# Swapping side chains in a minibinder against a Brucella DUF86 protein

The target is a DUF86 domain-containing protein from Brucella.

Target sequence: MSQPELRLSDYLAHIREACQEAINFTDGMKFEDFTLDIKSQRAVMMDFIMIGEASSRIAKEYPEFIASRSDIPWIQMRGMRNRVAHGYFDLNLSTVWKSIQVELPELLTARSK

Starting binder: MSEKVEKILNIMFVGAMMMEDPENVEKGIRLYAENLKELMKEVGEDEVEEVLELLRELEDQIKEALEEAEEKEKAANQ

Computed backbone of the complex, before any changes:
Amino acid sequence: MSQPELRLSDYLAHIREACQEAINFTDGMKFEDFTLDIKSQRAVMMDFIMIGEASSRIAKEYPEFIASRSDIPWIQMRGMRNRVAHGYFDLNLSTVWKSIQVELPELLTARSK
Amino acid sequence: MSEKVEKILNIMFVGAMMMEDPENVEKGIRLYAENLKELMKEVGEDEVEEVLELLRELEDQIKEALEEAEEKEKAANQ
Repeated sequence: MSQPELRLSDYLAHIREACQEAINFTDGMKFEDFTLDIKSQRAVMMDFIMIGEASSRIAKEYPEFIASRSDIPWIQMRGMRNRVAHGYFDLNLSTVWKSIQVELPELLTARSK
Repeated sequence: MSEKVEKILNIMFVGAMMMEDPENVEKGIRLYAENLKELMKEVGEDEVEEVLELLRELEDQIKEALEEAEEKEKAANQ
């Protein structure tokens, strides 16, 4: 068995773990709580970076997998890195919050093939 | 969105990510441009708004990818 299948499963596991971790860090919070909790914000930013980075690497190393999984929102997952990369946190916090509360749970429940 | 449009967008995403590596920039641009042409033929009026949002996202990702490729090329050339 070549290394490619092991690396793909690692990238997918990293994405799943980062999604679950971001959800866990904000569990029980309201948006107001999140805007005041710098530790949670930083932890979620690292999770978004991981999701985006892993998505980019899958596209470069496993393009056929990207093509075969049109049910996965690859463009939006890569874009999560950009949503936290700018260093400003006013309007970006509400976008990050919506991603955690709506988009990440949907991603975790997406059909696997 | 239709599965055909989603697949075309995914191929465009692959092209965009290829642009992060200097040796693949031209190939990535070609792949992206060819599939953008195909996308314009396939997109229906009921999905145009969603597709435009995704195209804007892809354009931002391409800008970042090309900046990364330029940095890698400068580092390799001393």

All structures and outcomes here are computer predictions, with no experimental check behind them.

## E64K

For the E64K mutant, we'd expect weaker binding than the starting design's. The swap reverses a charge on binder helix 3, but neither version is placed reliably on the target, so contacts can't explain the drop. The start remains the working design.

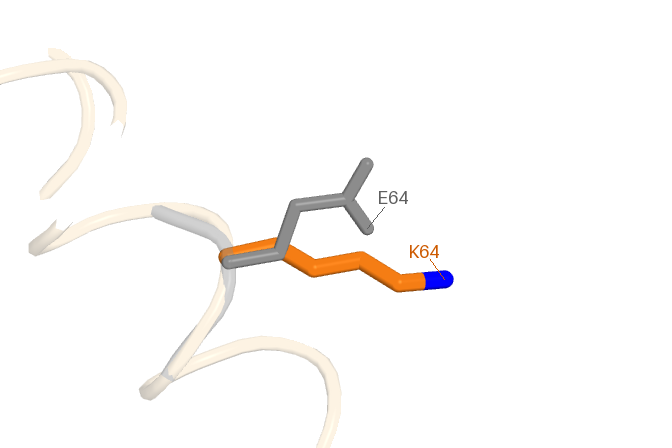
E64K, with the old binder laid onto the new pose, the old side chain gray and the new one orange; target residues would be blue, but none is near enough to draw. Dashes in these pictures mark polar contacts in a single prediction; the text goes by what most predictions agree on, which may be fewer bonds.

## F13A and Q61M

So here's the deal with F13A plus Q61M: it's predicted to bind worse. Helix 1 loses an aromatic ring, and helix 3 trades an amide for a greasy side chain. With no dependable pose before or after, we can't tell which matters. Both swaps are dropped.

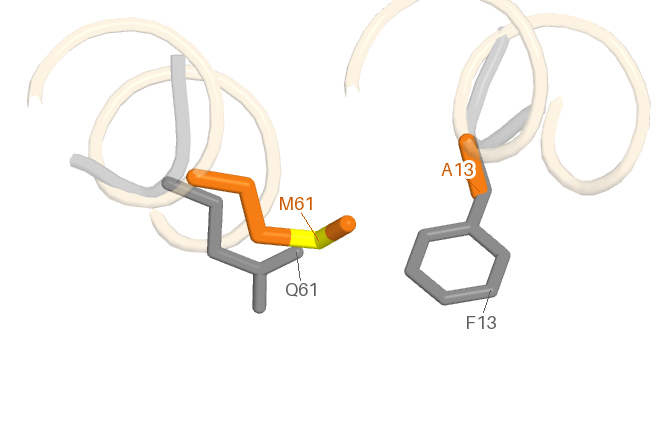
F13A and Q61M, with the old binder laid onto the new pose and no target residue in range.

## E68R

Introducing E68R decreases the binder's predicted affinity. This is another charge reversal on helix 3, and the docking is again too uncertain to suggest a cause. Glu68 stays.

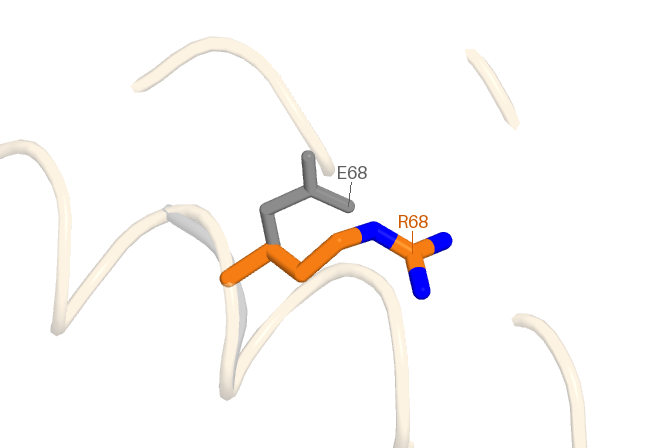
E68R, with the old binder overlaid on the new pose and no target residue close enough to show.

## D21E

Set against the working design, D21E comes out ahead in the prediction. The binder now has a well-defined pose, in which its loop residue Glu21 forms a salt bridge with target Lys60. Glutamate carries the same charge one carbon farther out, but without a trustworthy earlier pose we can't say that reach is the reason. D21E is carried forward.

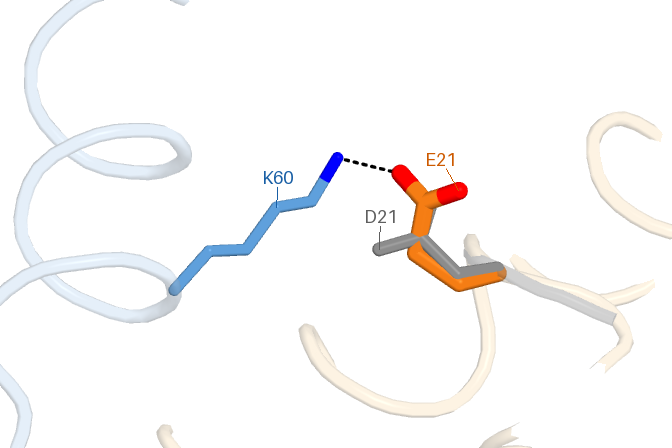
D21E beside target Lys60.

## N10Q and E64M

If we introduce N10Q and E64M, we should see far looser predicted binding. In the working design, binder Asn10 rests against target Ile66 and hydrogen-bonds to its backbone, while binder Glu64 pairs with target Arg78 and Arg81.

The mutant has no reliable pose. Methionine can't form those salt bridges, and glutamine may overshoot the backbone, so either swap could be responsible. Neither is kept.

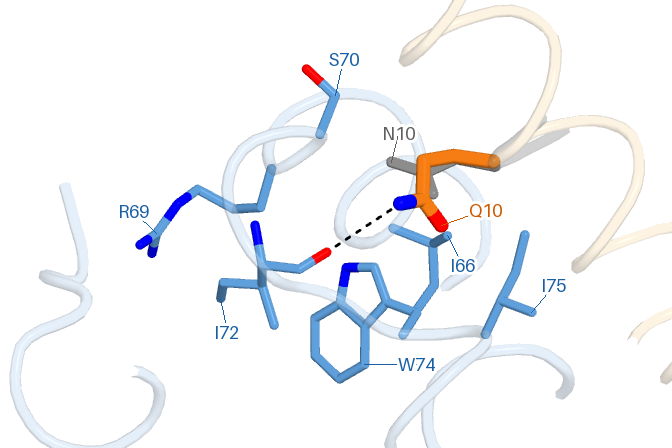
N10Q among target Ile66, Arg69, Ser70, Ile72, Trp74 and Ile75.

## E3K

Modelled binding after E3K is far better than the working design's. The contacts don't explain it: this helix 1 position only grazes target Ser70, as either glutamate or lysine. An effect on the binder's own helix or overall charge is possible, but that's a guess. E3K joins D21E in the working design.

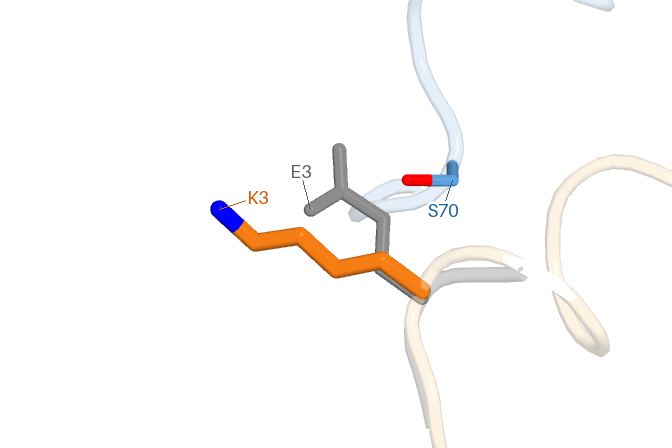
E3K next to target Ser70.

## M17F

For M17F, we'd expect much weaker binding than the working design's. Binder Met17, on helix 1, nestles against target Ser56, Ala59 and Arg78, and with phenylalanine the pose becomes uncertain. A flexible, unbranched chain probably fits this spot in a way a rigid ring can't. Met17 stays.

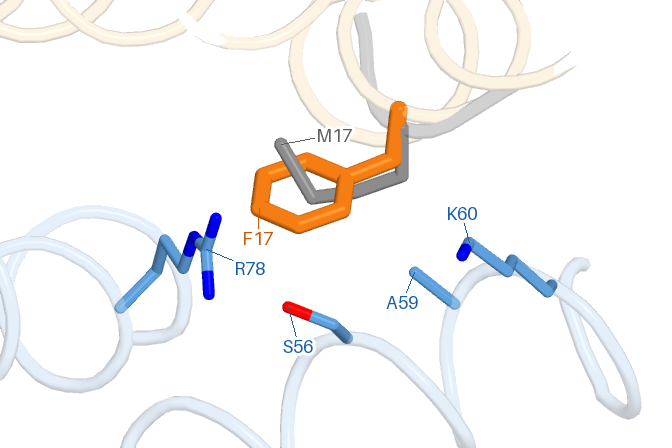
M17F with target Ser56, Ala59, Lys60 and Arg78.

## N10Y and M17R

Here's the deal with N10Y plus M17R: it's predicted to bind far worse. Beforehand, binder Asn10 hydrogen-bonds to the backbone of target Ile66 and Arg69, and binder Met17 lies against target Ser56, Ala59 and Arg78. The mutant docks differently, and neither new residue keeps a consistent contact.

Tyrosine may be too bulky, and arginine would bring positive charge close to target Arg78. We can't separate the two effects, and both swaps are discarded.

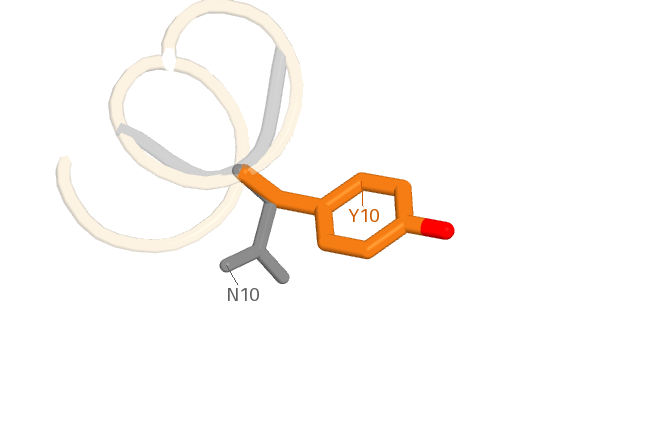
N10Y, with the old binder laid onto the new pose and no target residue near enough to draw.

## E20Q

Introducing E20Q sharply lowers the computed affinity. Binder Glu20, on helix 1, forms salt bridges with target Lys60 and Arg78 and a hydrogen bond with Ser56. The mutant can't be placed with confidence. Glutamine is about the same size and can still hydrogen-bond, which points to the negative charge as what counts. Glu20 stays.

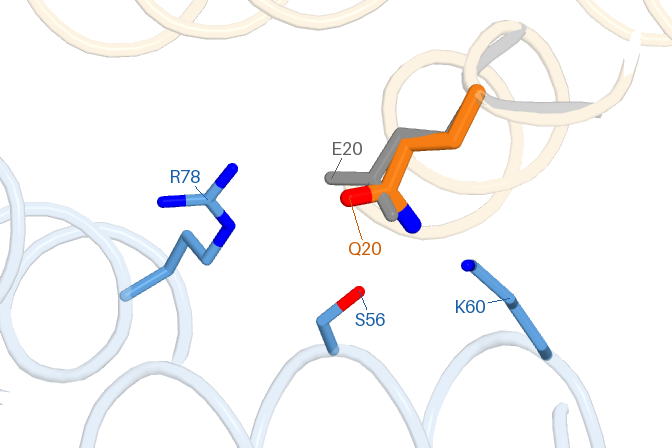
E20Q, with the mutant laid onto the earlier design's pose beside target Ser56, Lys60 and Arg78.

## D60Y and Q61F

Together, D60Y and Q61F are predicted to outperform the working design. On helix 3, Asp60 has no lasting target contact, whereas Tyr60 leans on target Asn82 and hydrogen-bonds to His86. Binder Gln61 touches target Arg78 and hydrogen-bonds to the Ile75 backbone; Phe61 instead lies across Ile75, Arg78 and Gly79. Glycine has no side chain, which plausibly leaves room for a ring.

Elsewhere, binder Asn10 loses its hydrogen bonds to the target backbone, and binder Glu20 loses its bond to target Ser56. The new contacts seem to outweigh those losses, though neither swap can take the credit alone. Both are carried forward.

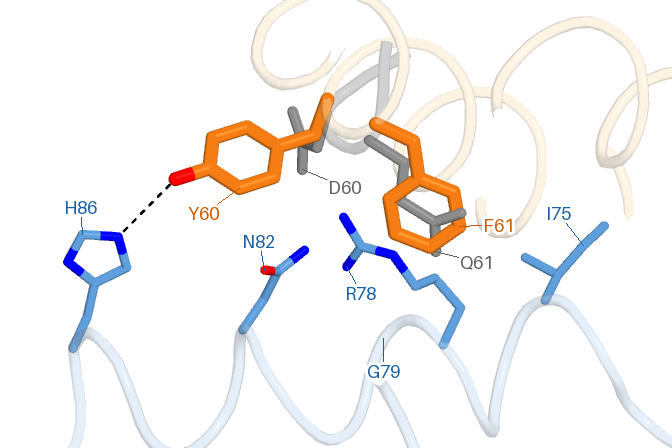
Q61F and D60Y with target Ile75, Arg78, Gly79, Asn82 and His86.

## E57D and Y60H

If we introduce E57D and Y60H, predicted binding holds about steady. Binder Glu57 only brushes target Ile75, Gly79 and Asn82, and the shorter Asp57 brushes just Ile75. Binder His60 trades tyrosine's contacts for a hydrogen bond to target Asn82, and binder Glu64 gains one to the same residue. These changes may roughly cancel. The working design is unchanged.

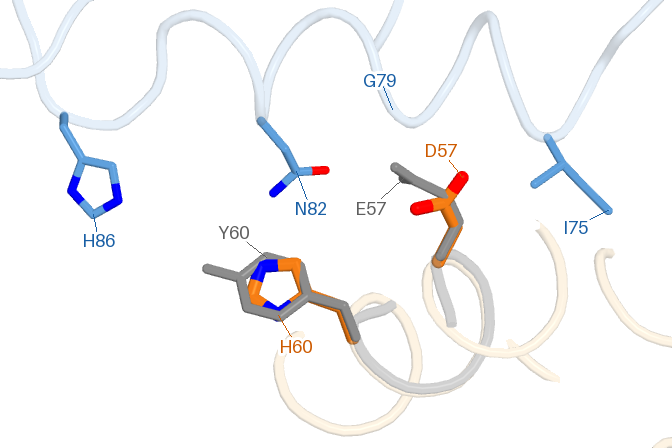
Y60H and E57D with target Ile75, Gly79, Asn82 and His86.

## K7I and E64L

Computed binding after K7I and E64L is far worse than the working design's. Binder Lys7 only skims target Ala67 and Ser70, while binder Glu64 has a salt bridge to target Arg78. The mutant has no settled pose.

The lost salt bridge is the likelier culprit, since every mutant that removes Glu64 has fared worse, but K7I can't be ruled out. Neither swap is kept.

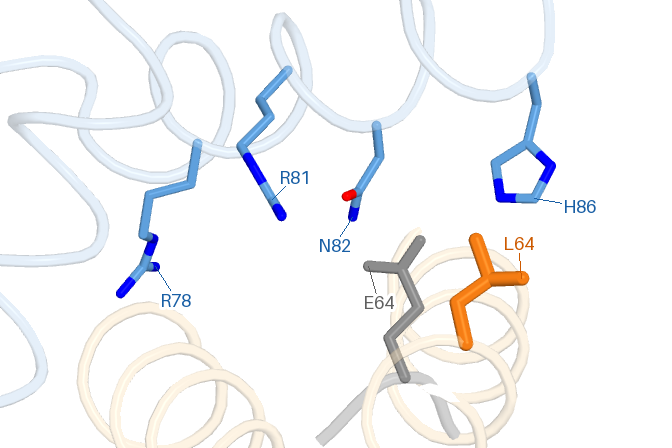
E64L with target Arg78, Arg81, Asn82 and His86.

## E20Q with Tyr60 and Phe61 in place

For E20Q on the current working design, we'd expect far weaker binding, and again the pose becomes unreliable. By now binder Glu20 has no hydrogen bond to target Ser56, only the salt bridges to Lys60 and Arg78. That strengthens the case for charge, and the new aromatics apparently can't make up for its loss. Glu20 stays.

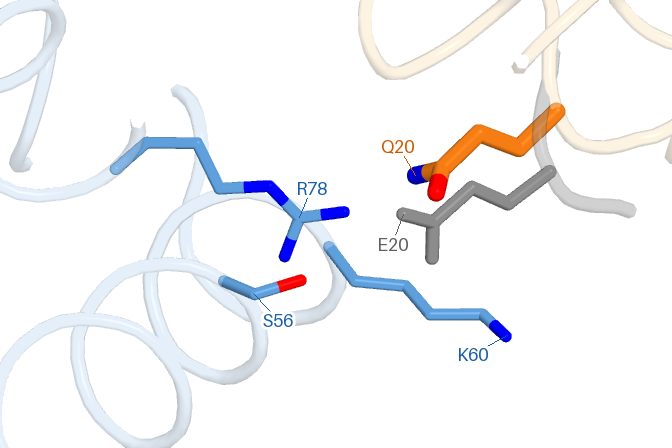
E20Q near target Ser56, Lys60 and Arg78.

## L54I

The deal with L54I is that it's predicted to bind about the same. Binder Leu54, on helix 3, contacts target Ile75 and Gln76, while isoleucine keeps only Ile75. That suggests the Gln76 contact adds little. The working design retains Leu54.

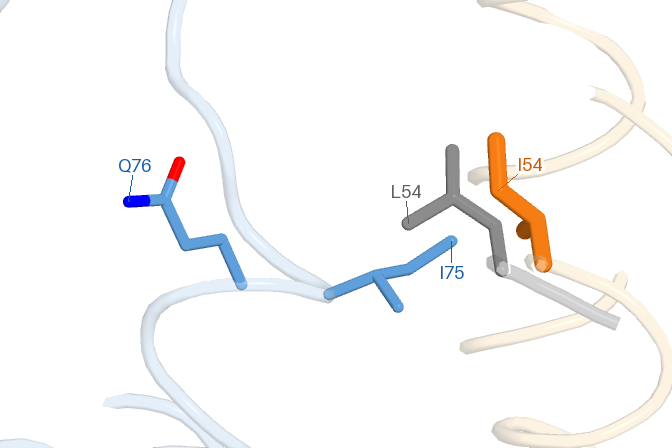
L54I beside target Ile75 and Gln76.

## L9K and Y60I

Introducing L9K and Y60I greatly reduces the modelled affinity. Binder Leu9 scarcely reaches target Ile75, whereas Lys9 presses against it, bringing a charged residue to a hydrophobic spot. Binder Ile60 loses tyrosine's hydrogen bond to target His86 and only grazes Asn82. Binder Leu54 also slips off target Gln76. Either swap could be costly, and both are dropped.

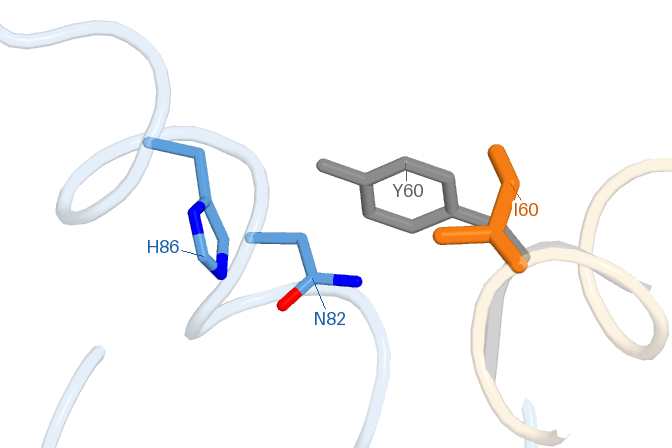
Y60I with target Asn82 and His86.

## E21D

E21D roughly matches the working design in predicted binding. Binder Asp21 keeps glutamate's salt bridge to target Lys60, and binder Met17 picks up a contact with that lysine. So undoing an initially helpful swap costs little here: either acid can reach, perhaps because the rest of the interface now holds the pose. Glu21 stays.

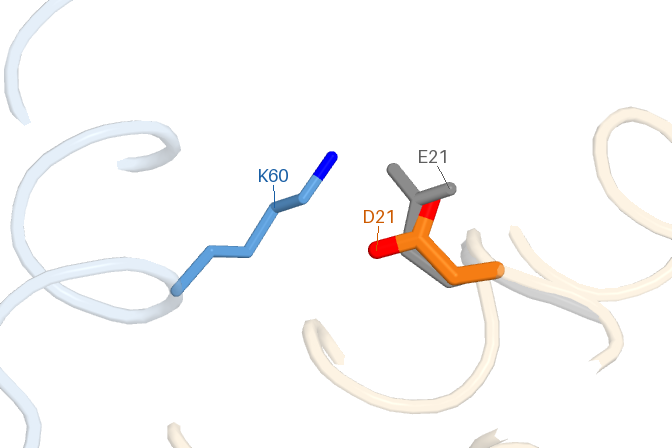
E21D beside target Lys60.

## What this target wants from a binder

The best design carries E3K, D21E, D60Y and Q61F, and is predicted to bind far better than the start, with a confidently modelled interface.

Final binder: MSKKVEKILNIMFVGAMMMEEPENVEKGIRLYAENLKELMKEVGEDEVEEVLELLRELEYFIKEALEEAEEKEKAANQ

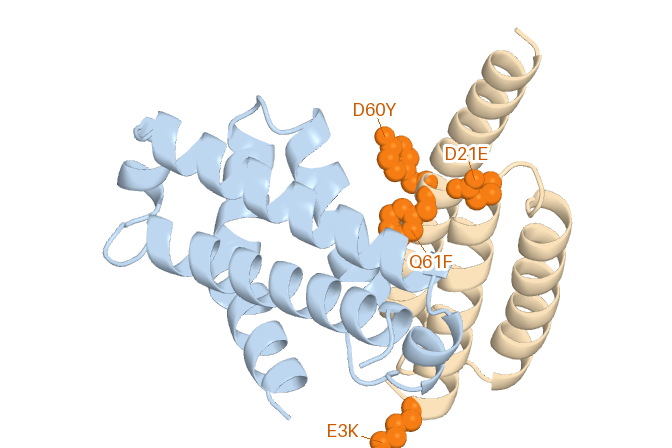
The whole final complex, with the target pale blue, the binder pale orange and side chains that differ from the start as orange spheres.

The predictions favor acidic side chains facing target Lys60 and Arg78. Binder Glu20, which pairs with both, is the clearest case. Glu64 also looks important, and position 21 accepts either acid in the final design.

They also favor hydrophobic cover for target Ile75, supplied by binder Phe13, Leu54, Leu58 and Phe61, with isoleucine tolerated at 54. Binder position 60 seems to suit a ring that can hydrogen-bond, tyrosine or histidine, near target Asn82 and His86. On helix 1, flexible Met17 fits against target Ser56 and Ala59, while the compact Asn10 and Val14 meet target Ile66. Binder Lys3 is strongly favored, for reasons the contacts don't reveal.

The predictions argue against neutralizing binder Glu20, replacing Glu64 or putting phenylalanine at 17. Larger residues at 10, arginine at 17, lysine at 9 and isoleucine at 60 are also suspect, though each appears only alongside another swap.